# Designing a minibinder for a phosphopantetheine attachment site

The target is a phosphopantetheine attachment site from Alteromonadales, possibly one domain of a larger protein. The binder covers a methionine-rich helix, the partly acidic loop leading into it, and a neighboring stretch of loop and short helices. Every structure and binding outcome described here is computed, not measured.

Target sequence: MNLEIQLKTILKNVLNQNTNHFTLQSPLLGEYAELDSMGIMSLLMQIESDLKIDINAINLTAETFETFGSLLQNIQFSLSHIDSAA

The starting binder has 92 residues in four helices: SELEEVRARRRRRVEELRRRSIARLEEAARRGPESYPARKGGEPYTLEDLERAIARHRDPELLRRAIELGERMTEKSLRQLIALLEEIEARL

Backbone model:
């Protein structure tokens, strides 16, 4: 499971445009009309659904959504805290 | 009991935060993207960009699902969400 590819796919759906060219420095918040309040909610819902991440494990700050890299890093951190010990 | 009262106060705080987040989402859905600013990257929004944003706002399921997502959030997440939504609105 390649998280970077999965996140690019999610963003492609939310932004309704190709994201294959995104790098860690690619800006997000403020760059796309689609990433308004409702677009961010759509993004969060798809992250929760597609990546199986607890919404409460995501750091919901503007910094998280500044770039593709900051979002990817926060999702990677959230996944590393999914405890396999019940 | 005191334990039950502490839990009830927390529940009421969470419910209030949930109402605040819902109110912001409802306002965002009503406002729509019709007055979006120029892109920070220097190029203006194209008509296609705006049409895609408008189409999303016409999906009533999105608002309902966003509200449902808030129902699964802890107090901490809801406080973060409200602040995030304020920041997004400030950038529009």
């Amino acid at each position: 499971m390649n998280l970077e590819i999965q996140l690019k796919t999610i963003l492609k759906n939310v932004l309704n445009q190709n994201t294959n060219h995104f790098t860690l420095q690619s800006p997000l918040l403020g760059e796309y009309a689609e990433l308004d309040s409702m677009g961010i909610m759509s993004l969060l819902m798809q992250i929760e659904s597609d990546l199986k991440i607890d919404i409460n494990a995501i750091n919901l700050t503007a910094e998280t959504f500044e770039t593709f890299g900051s979002l990817l890093q926060n999702i990677q951190f959230s996944l590393s805290h999914i405890d396999s010990a019940a | 009991s005191e334990l039950e009262e502490v839990r009830a106060r927390r529940r009421r705080r969470v419910e209030e935060l949930r109402r605040r987040s819902i109110a912001r989402l409802e306002e965002a859905a009503r406002r729509g993207p019709e007055s979006y600013p120029a892109r920070k990257g220097g190029e203006p929004y194209t008509l296609e960009d705006l049409e895609r944003a408008i189409a999303r706002h016409r999906d009533p399921e999105l608002l309902r699902r966003a509200i449902e997502l808030g129902e699964r959030m802890t107090e901490k997440s809801l406080r973060q969400l409200i602040a995030l939504l304020e920041e997004i609105e400030a950038r529009l």

Each round makes one or more swaps in the current lead, the best design so far, and compares the result with it.

## Round 1: L25F, R56E, R91Y

Swapping L25F, R56E and R91Y into helices 1, 2 and 4 is expected to hurt binding. Binder R56 hydrogen-bonds to the backbone of target V14 and E34, and binder R91 forms a salt bridge with target E66. Neither replacement keeps a steady contact. The pose shifts, and F25 lies against target L29, whereas the leucine met target M38 and M41. Losing positive charge beside an acidic surface may matter, but no single swap can be blamed. The starting design remains the lead.

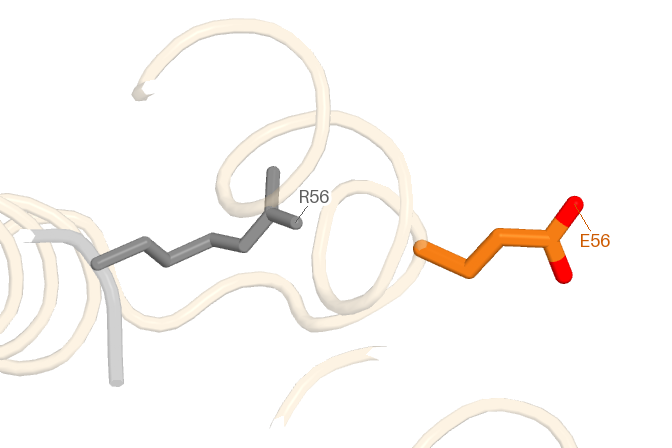
R56E with the old binder laid onto the new pose, old side chain gray and new orange; target residues, blue in close-ups, are too distant to be drawn here. Each close-up shows one of several predicted models, with close polar atoms joined by dashes; a bond that most other predictions lack is treated as absent in the text.

## Round 2: R52A

R52A, in helix 2, is also expected to hurt. The arginine rests against target N16 and pairs with target E34, while alanine reaches neither. Binder Y36 also loses its hold on target D36. Stripping this long polar side chain probably loosens the binder along the acidic loop, and the swap is dropped.

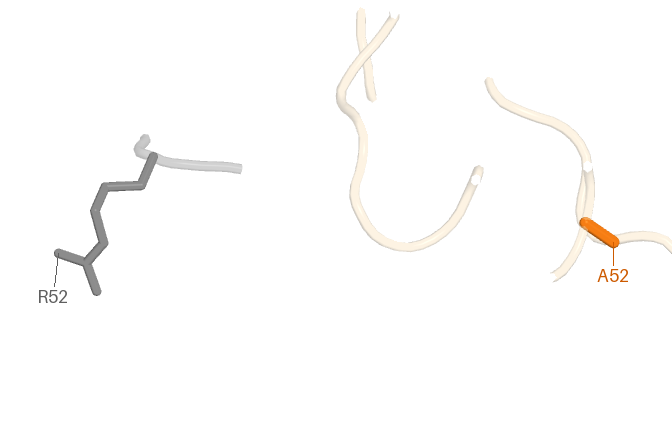
R52A with the old binder laid onto the new pose and no target residue near enough to draw.

## Round 3: Y45F

Y45F, in the loop before helix 2, is expected to hurt badly. The tyrosine sits against target Y32 and A33, but phenylalanine makes no steady contact, and binder Y36 and R52 lose interactions too. Only a hydroxyl is removed, and it has no hydrogen bond to the target in the starting model, so the contacts do not fully explain so large an effect. The tyrosine stays.

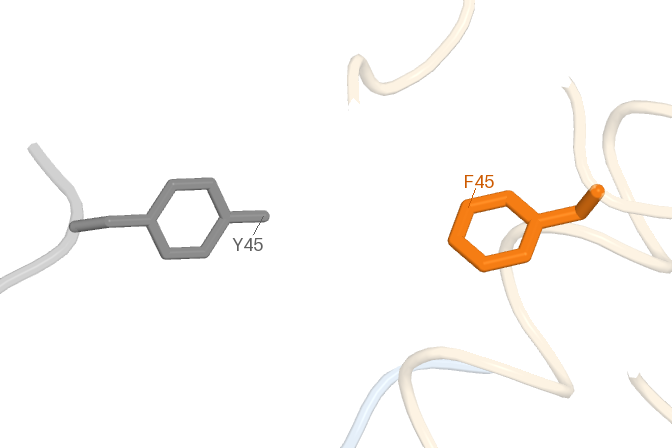
Y45F with the old binder laid onto the new pose; no target residue is within drawing range.

## Round 4: H57R, A66K, S77A

Together, H57R, A66K and S77A, in helices 2, 3 and 4, are expected to help. Where the histidine hydrogen-bonded to target D36, binder R57 forms a salt bridge and also bonds to the backbone of target E34, while staying against target M38.

Binder A66 touched only target M41. The longer lysine spans target M38, M41 and M45 and hydrogen-bonds to target S42. Binder A77 gives up the serine's hydrogen bond to target N56 but stays beside it. Better charge pairing and fuller cover of the methionines are plausible reasons, though the credit cannot be divided. All three swaps enter the current lead.

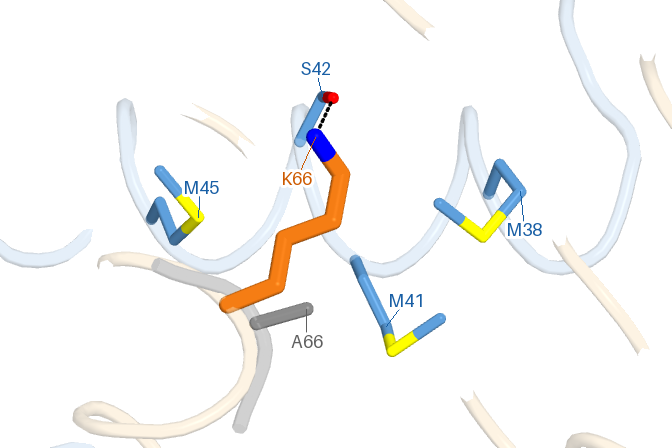
A66K beside target M38, M41, S42 and M45.

## Round 5: R52Q, A77S, L84M

No real change is expected from R52Q in helix 2 combined with A77S and L84M in helix 4. In the current lead, binder R52 touches target N16 but no longer pairs with target E34, so glutamine has little to replace, and it hydrogen-bonds to that asparagine. Binder S77 regains its bond to target N56. Binder M84 keeps the leucine's contacts with target L60, T61 and F65 but loses target A62. Gains and losses may cancel, and none of the swaps is kept.

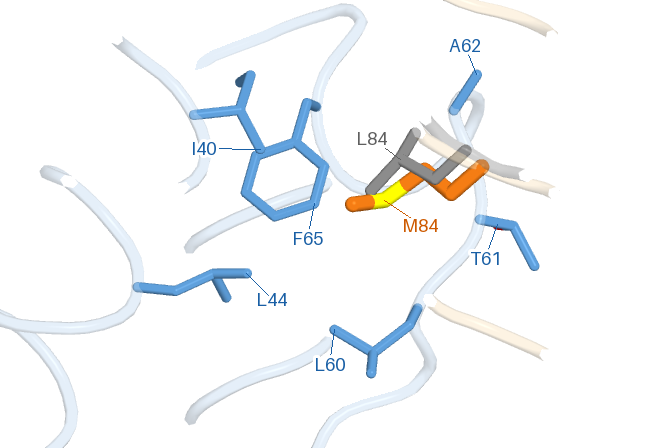
L84M among target I40, L44, L60, T61, A62 and F65.

## Round 6: R10F

R10F, in helix 1, is expected to help. The arginine only grazes target M41, whereas phenylalanine settles against it. Binder L81 gains contact with the same methionine, although binder V14 loses it and binder K66 loses its bond to target S42. An uncharged side chain probably suits this greasy spot better than arginine does. F10 joins the current lead.

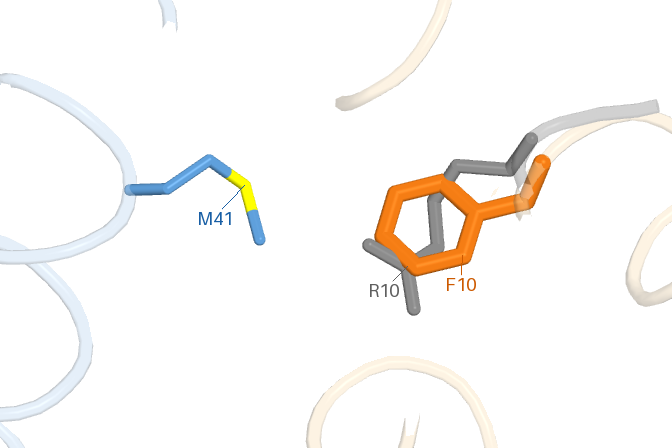
R10F next to target M41.

## Round 7: R18K, L50F, K66E

With R18K, L50F and K66E in helices 1, 2 and 3, predicted binding stays about level. Binder K18 lies against target M38 as the arginine did, and position 50 only brushes target A33 with either side chain. Binder E66 loses the lysine's contact with target M38 but retains target M41 and M45. That a charge reversal is tolerated in this combination suggests the chain's carbon atoms matter more than its tip. The lead is unchanged.

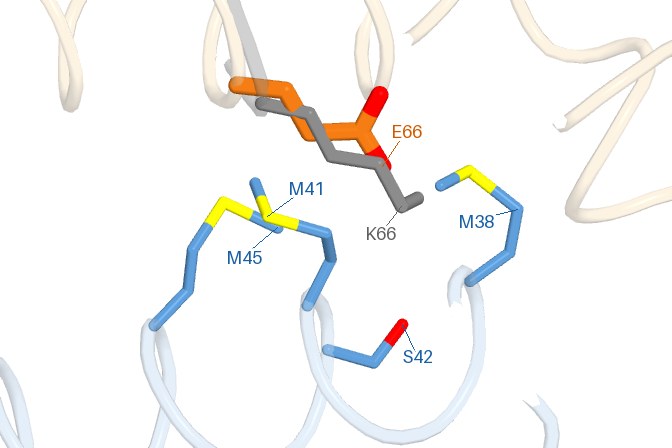
Binder swap K66E facing target M38, M41, S42 and M45.

## Round 8: L25M

L25M, in helix 1, is expected to make little difference. By now the leucine only skims target A33. Methionine extends toward target E34 and D36 as well, but just as lightly, and a nonpolar chain presumably offers those carboxylates little. The leucine stays.

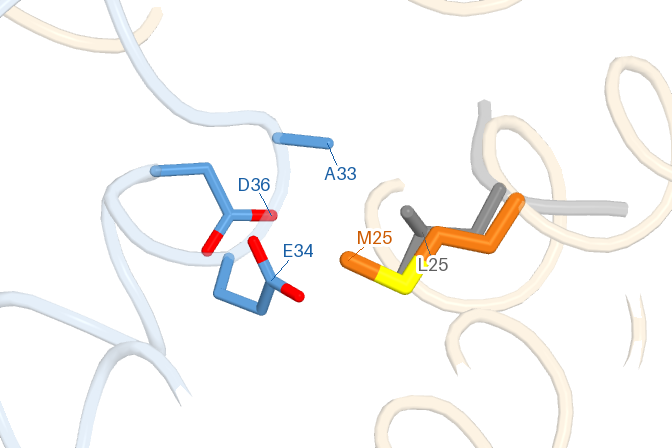
L25M near target A33, E34 and D36.

## Round 9: L17H

Binding is expected to hold steady with L17H in helix 1. The leucine is at the fringe of target S37 and M38, while histidine meets target S37 and hydrogen-bonds to it. A bond that replaces one to water often brings little net gain, which may be the case here. The swap is not adopted.

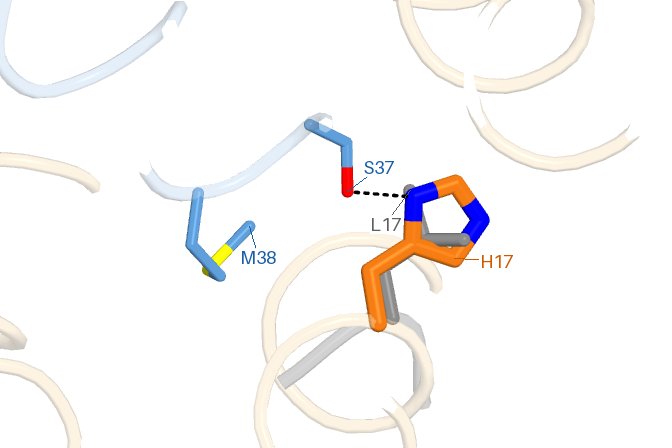
L17H alongside target S37 and M38.

## Round 10: L85R

L85R, in helix 4, is expected to hurt. The leucine fits against target S37 and M41, but arginine keeps only a faint touch on the serine. Along the same helix, binder A77, L84 and E89 lose contacts with target N56, L60 and S37, respectively. Despite new contacts with the acidic loop elsewhere, a long charged chain seems to unsettle this helix's fit. L85 is retained.

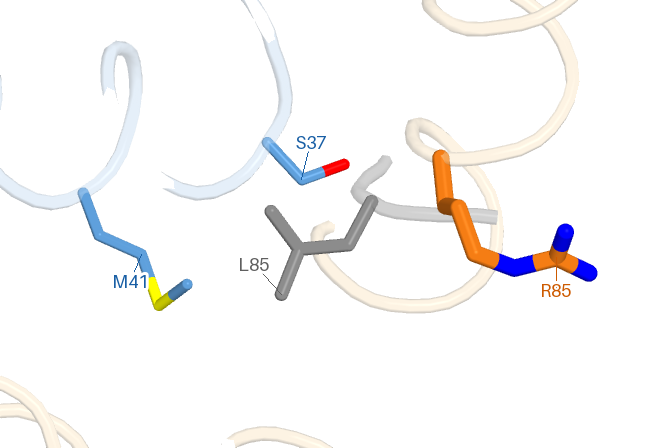
L85R with target S37 and M41.

## Round 11: K40E

K40E, in the binder's long first loop, is expected to neither help nor hurt. The lysine has only marginal contact with target Y32, and glutamate brings a like charge near target E31. Solvent and loop flexibility may soften that repulsion. The lead keeps its lysine.

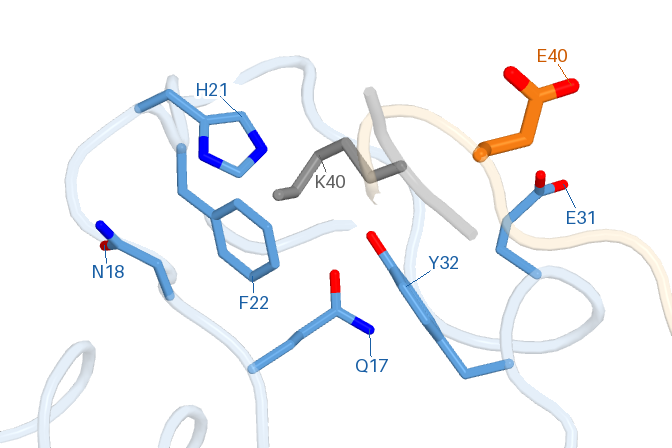
K40E near target Q17, N18, H21, F22, E31 and Y32.

## Round 12: R72L

The prediction for R72L, in helix 3, is essentially unchanged binding. The salt bridge to target E48 disappears, but leucine still leans on that residue and the backbone hydrogen bond to target N56 survives. Binder K66 and L69 gain contacts with target S42 and L44, respectively. The salt bridge appears dispensable, or these gains offset it. R72 stays.

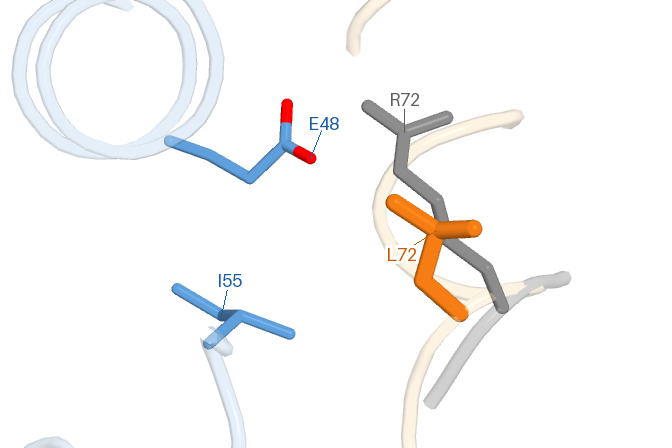
R72L beside target E48 and I55.

## Round 13: A77W

A77W, in helix 4, is expected to hurt. Tryptophan keeps the alanine's contact with target N56 and adds a hydrogen bond to its backbone, so the contacts alone do not explain the loss. Since alanine and serine are both accommodated here, the large ring may crowd the site. It is discarded.

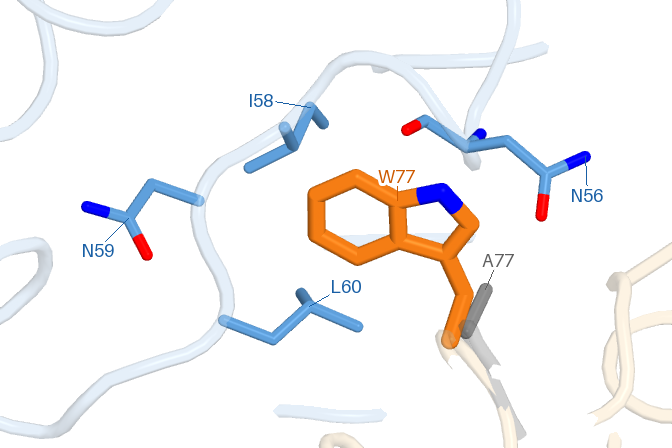
A77W against target N56, I58, N59 and L60.

## Round 14: L17F, Y36F, Y45L

Combining L17F in helix 1 with the loop swaps Y36F and Y45L is expected to leave binding much as it is. Binder F17 meets target S37 more fully than the leucine did, while binder F36 loses the tyrosine's contact with target A33. In the current lead, binder Y45 hydrogen-bonds to target E34 and the backbone of target A33, whereas leucine merely rests against E34.

This contrasts with round 3. Interactions gained since then, or the accompanying swaps, may compensate, so the tyrosine is not essential in every setting. The lead is unchanged.

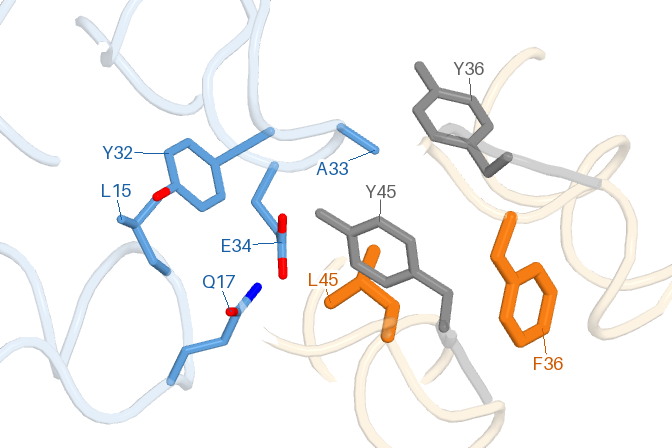
Y45L and Y36F with target L15, Q17, Y32, A33 and E34.

## Round 15: A38E

Little change is expected from the loop swap A38E. Alanine and glutamate alike make only glancing contact with target E31, so the added charge probably sits too far out to matter. The alanine stays.

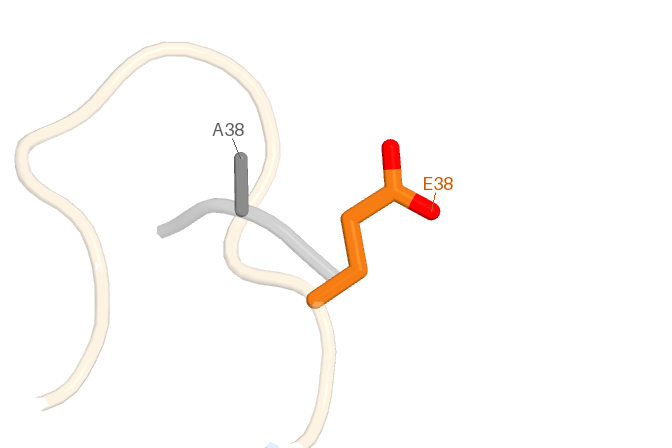
A38E, with no target residue close enough to appear.

## Round 16: R65H

R65H, in helix 3, leaves expected binding about the same. Both side chains lie against target M45, suggesting that this position supplies covering surface and does not need a full positive charge. The swap is not carried forward.

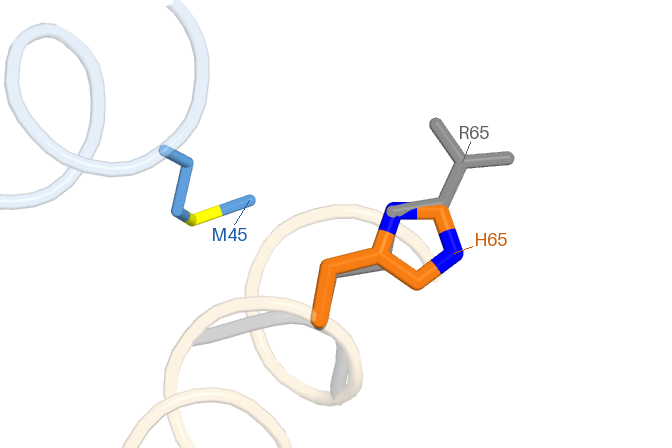
R65H next to target M45.

## Round 17: F10Q

F10Q, in helix 1, is expected to have no clear effect, even though glutamine only grazes target M41 where the ring sat against it. The gain in round 6 may therefore owe more to removing arginine than to adding an aromatic ring. The lead keeps F10.

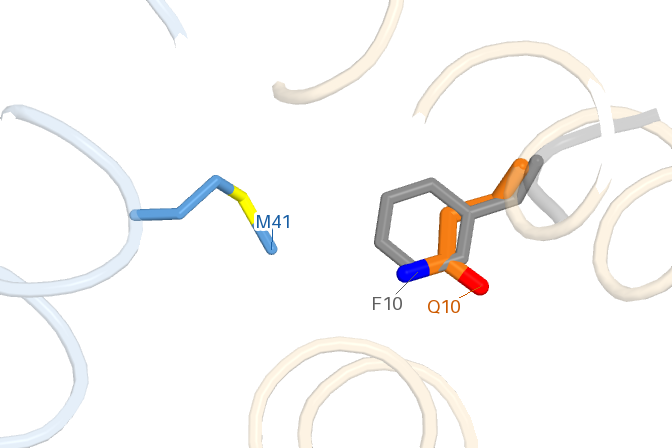
F10Q beside target M41.

## The resulting design

The best design overall comes from round 6 and carries R10F, H57R, A66K and S77A. It is predicted to bind far better than the starting design, and its interface is modelled with confidence.

Final sequence: SELEEVRARFRRRVEELRRRSIARLEEAARRGPESYPARKGGEPYTLEDLERAIARRRDPELLRRKIELGERMTEKALRQLIALLEEIEARL

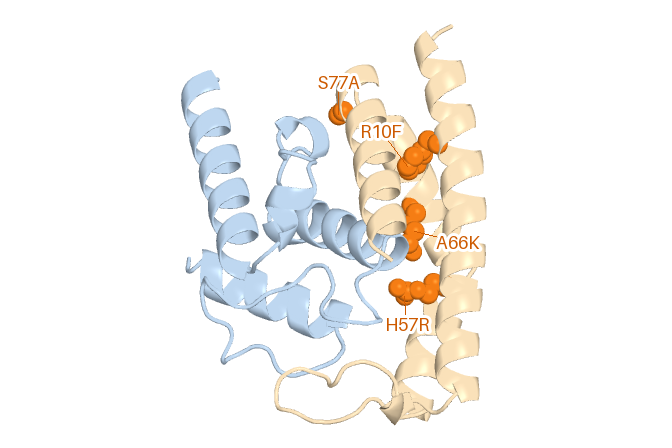
The final complex, with the target pale blue, the binder pale orange and side chains that differ from the start as orange spheres.

## What this target wants

The predictions favor covering target M38, M41 and M45 with hydrophobic residues or the carbon stems of long side chains, supplied here by binder F10, R18, R65, K66, L81 and L85. Position 10 does well with an uncharged residue, and position 85 prefers leucine to arginine. Binder L84 and I88 extend the nonpolar contact to target L60, F65, L29 and I40.

Around target E34 and D36, the models favor positive charges and hydrogen-bond donors, including binder R24, R39, Y45 and R57. Position 52 seems to want a polar side chain long enough to reach target N16, and position 77 a small one beside target N56.

The predictions argue against alanine at binder position 52, tryptophan at 77, arginine at 85 and the combination of L25F, R56E and R91Y. Tyrosine is the safer choice at 45, though its importance depends on context. The swaps tried at binder positions 17, 38, 40, 65 and 72 bring little predicted change, and an extra hydrogen bond alone is no assurance of a better design.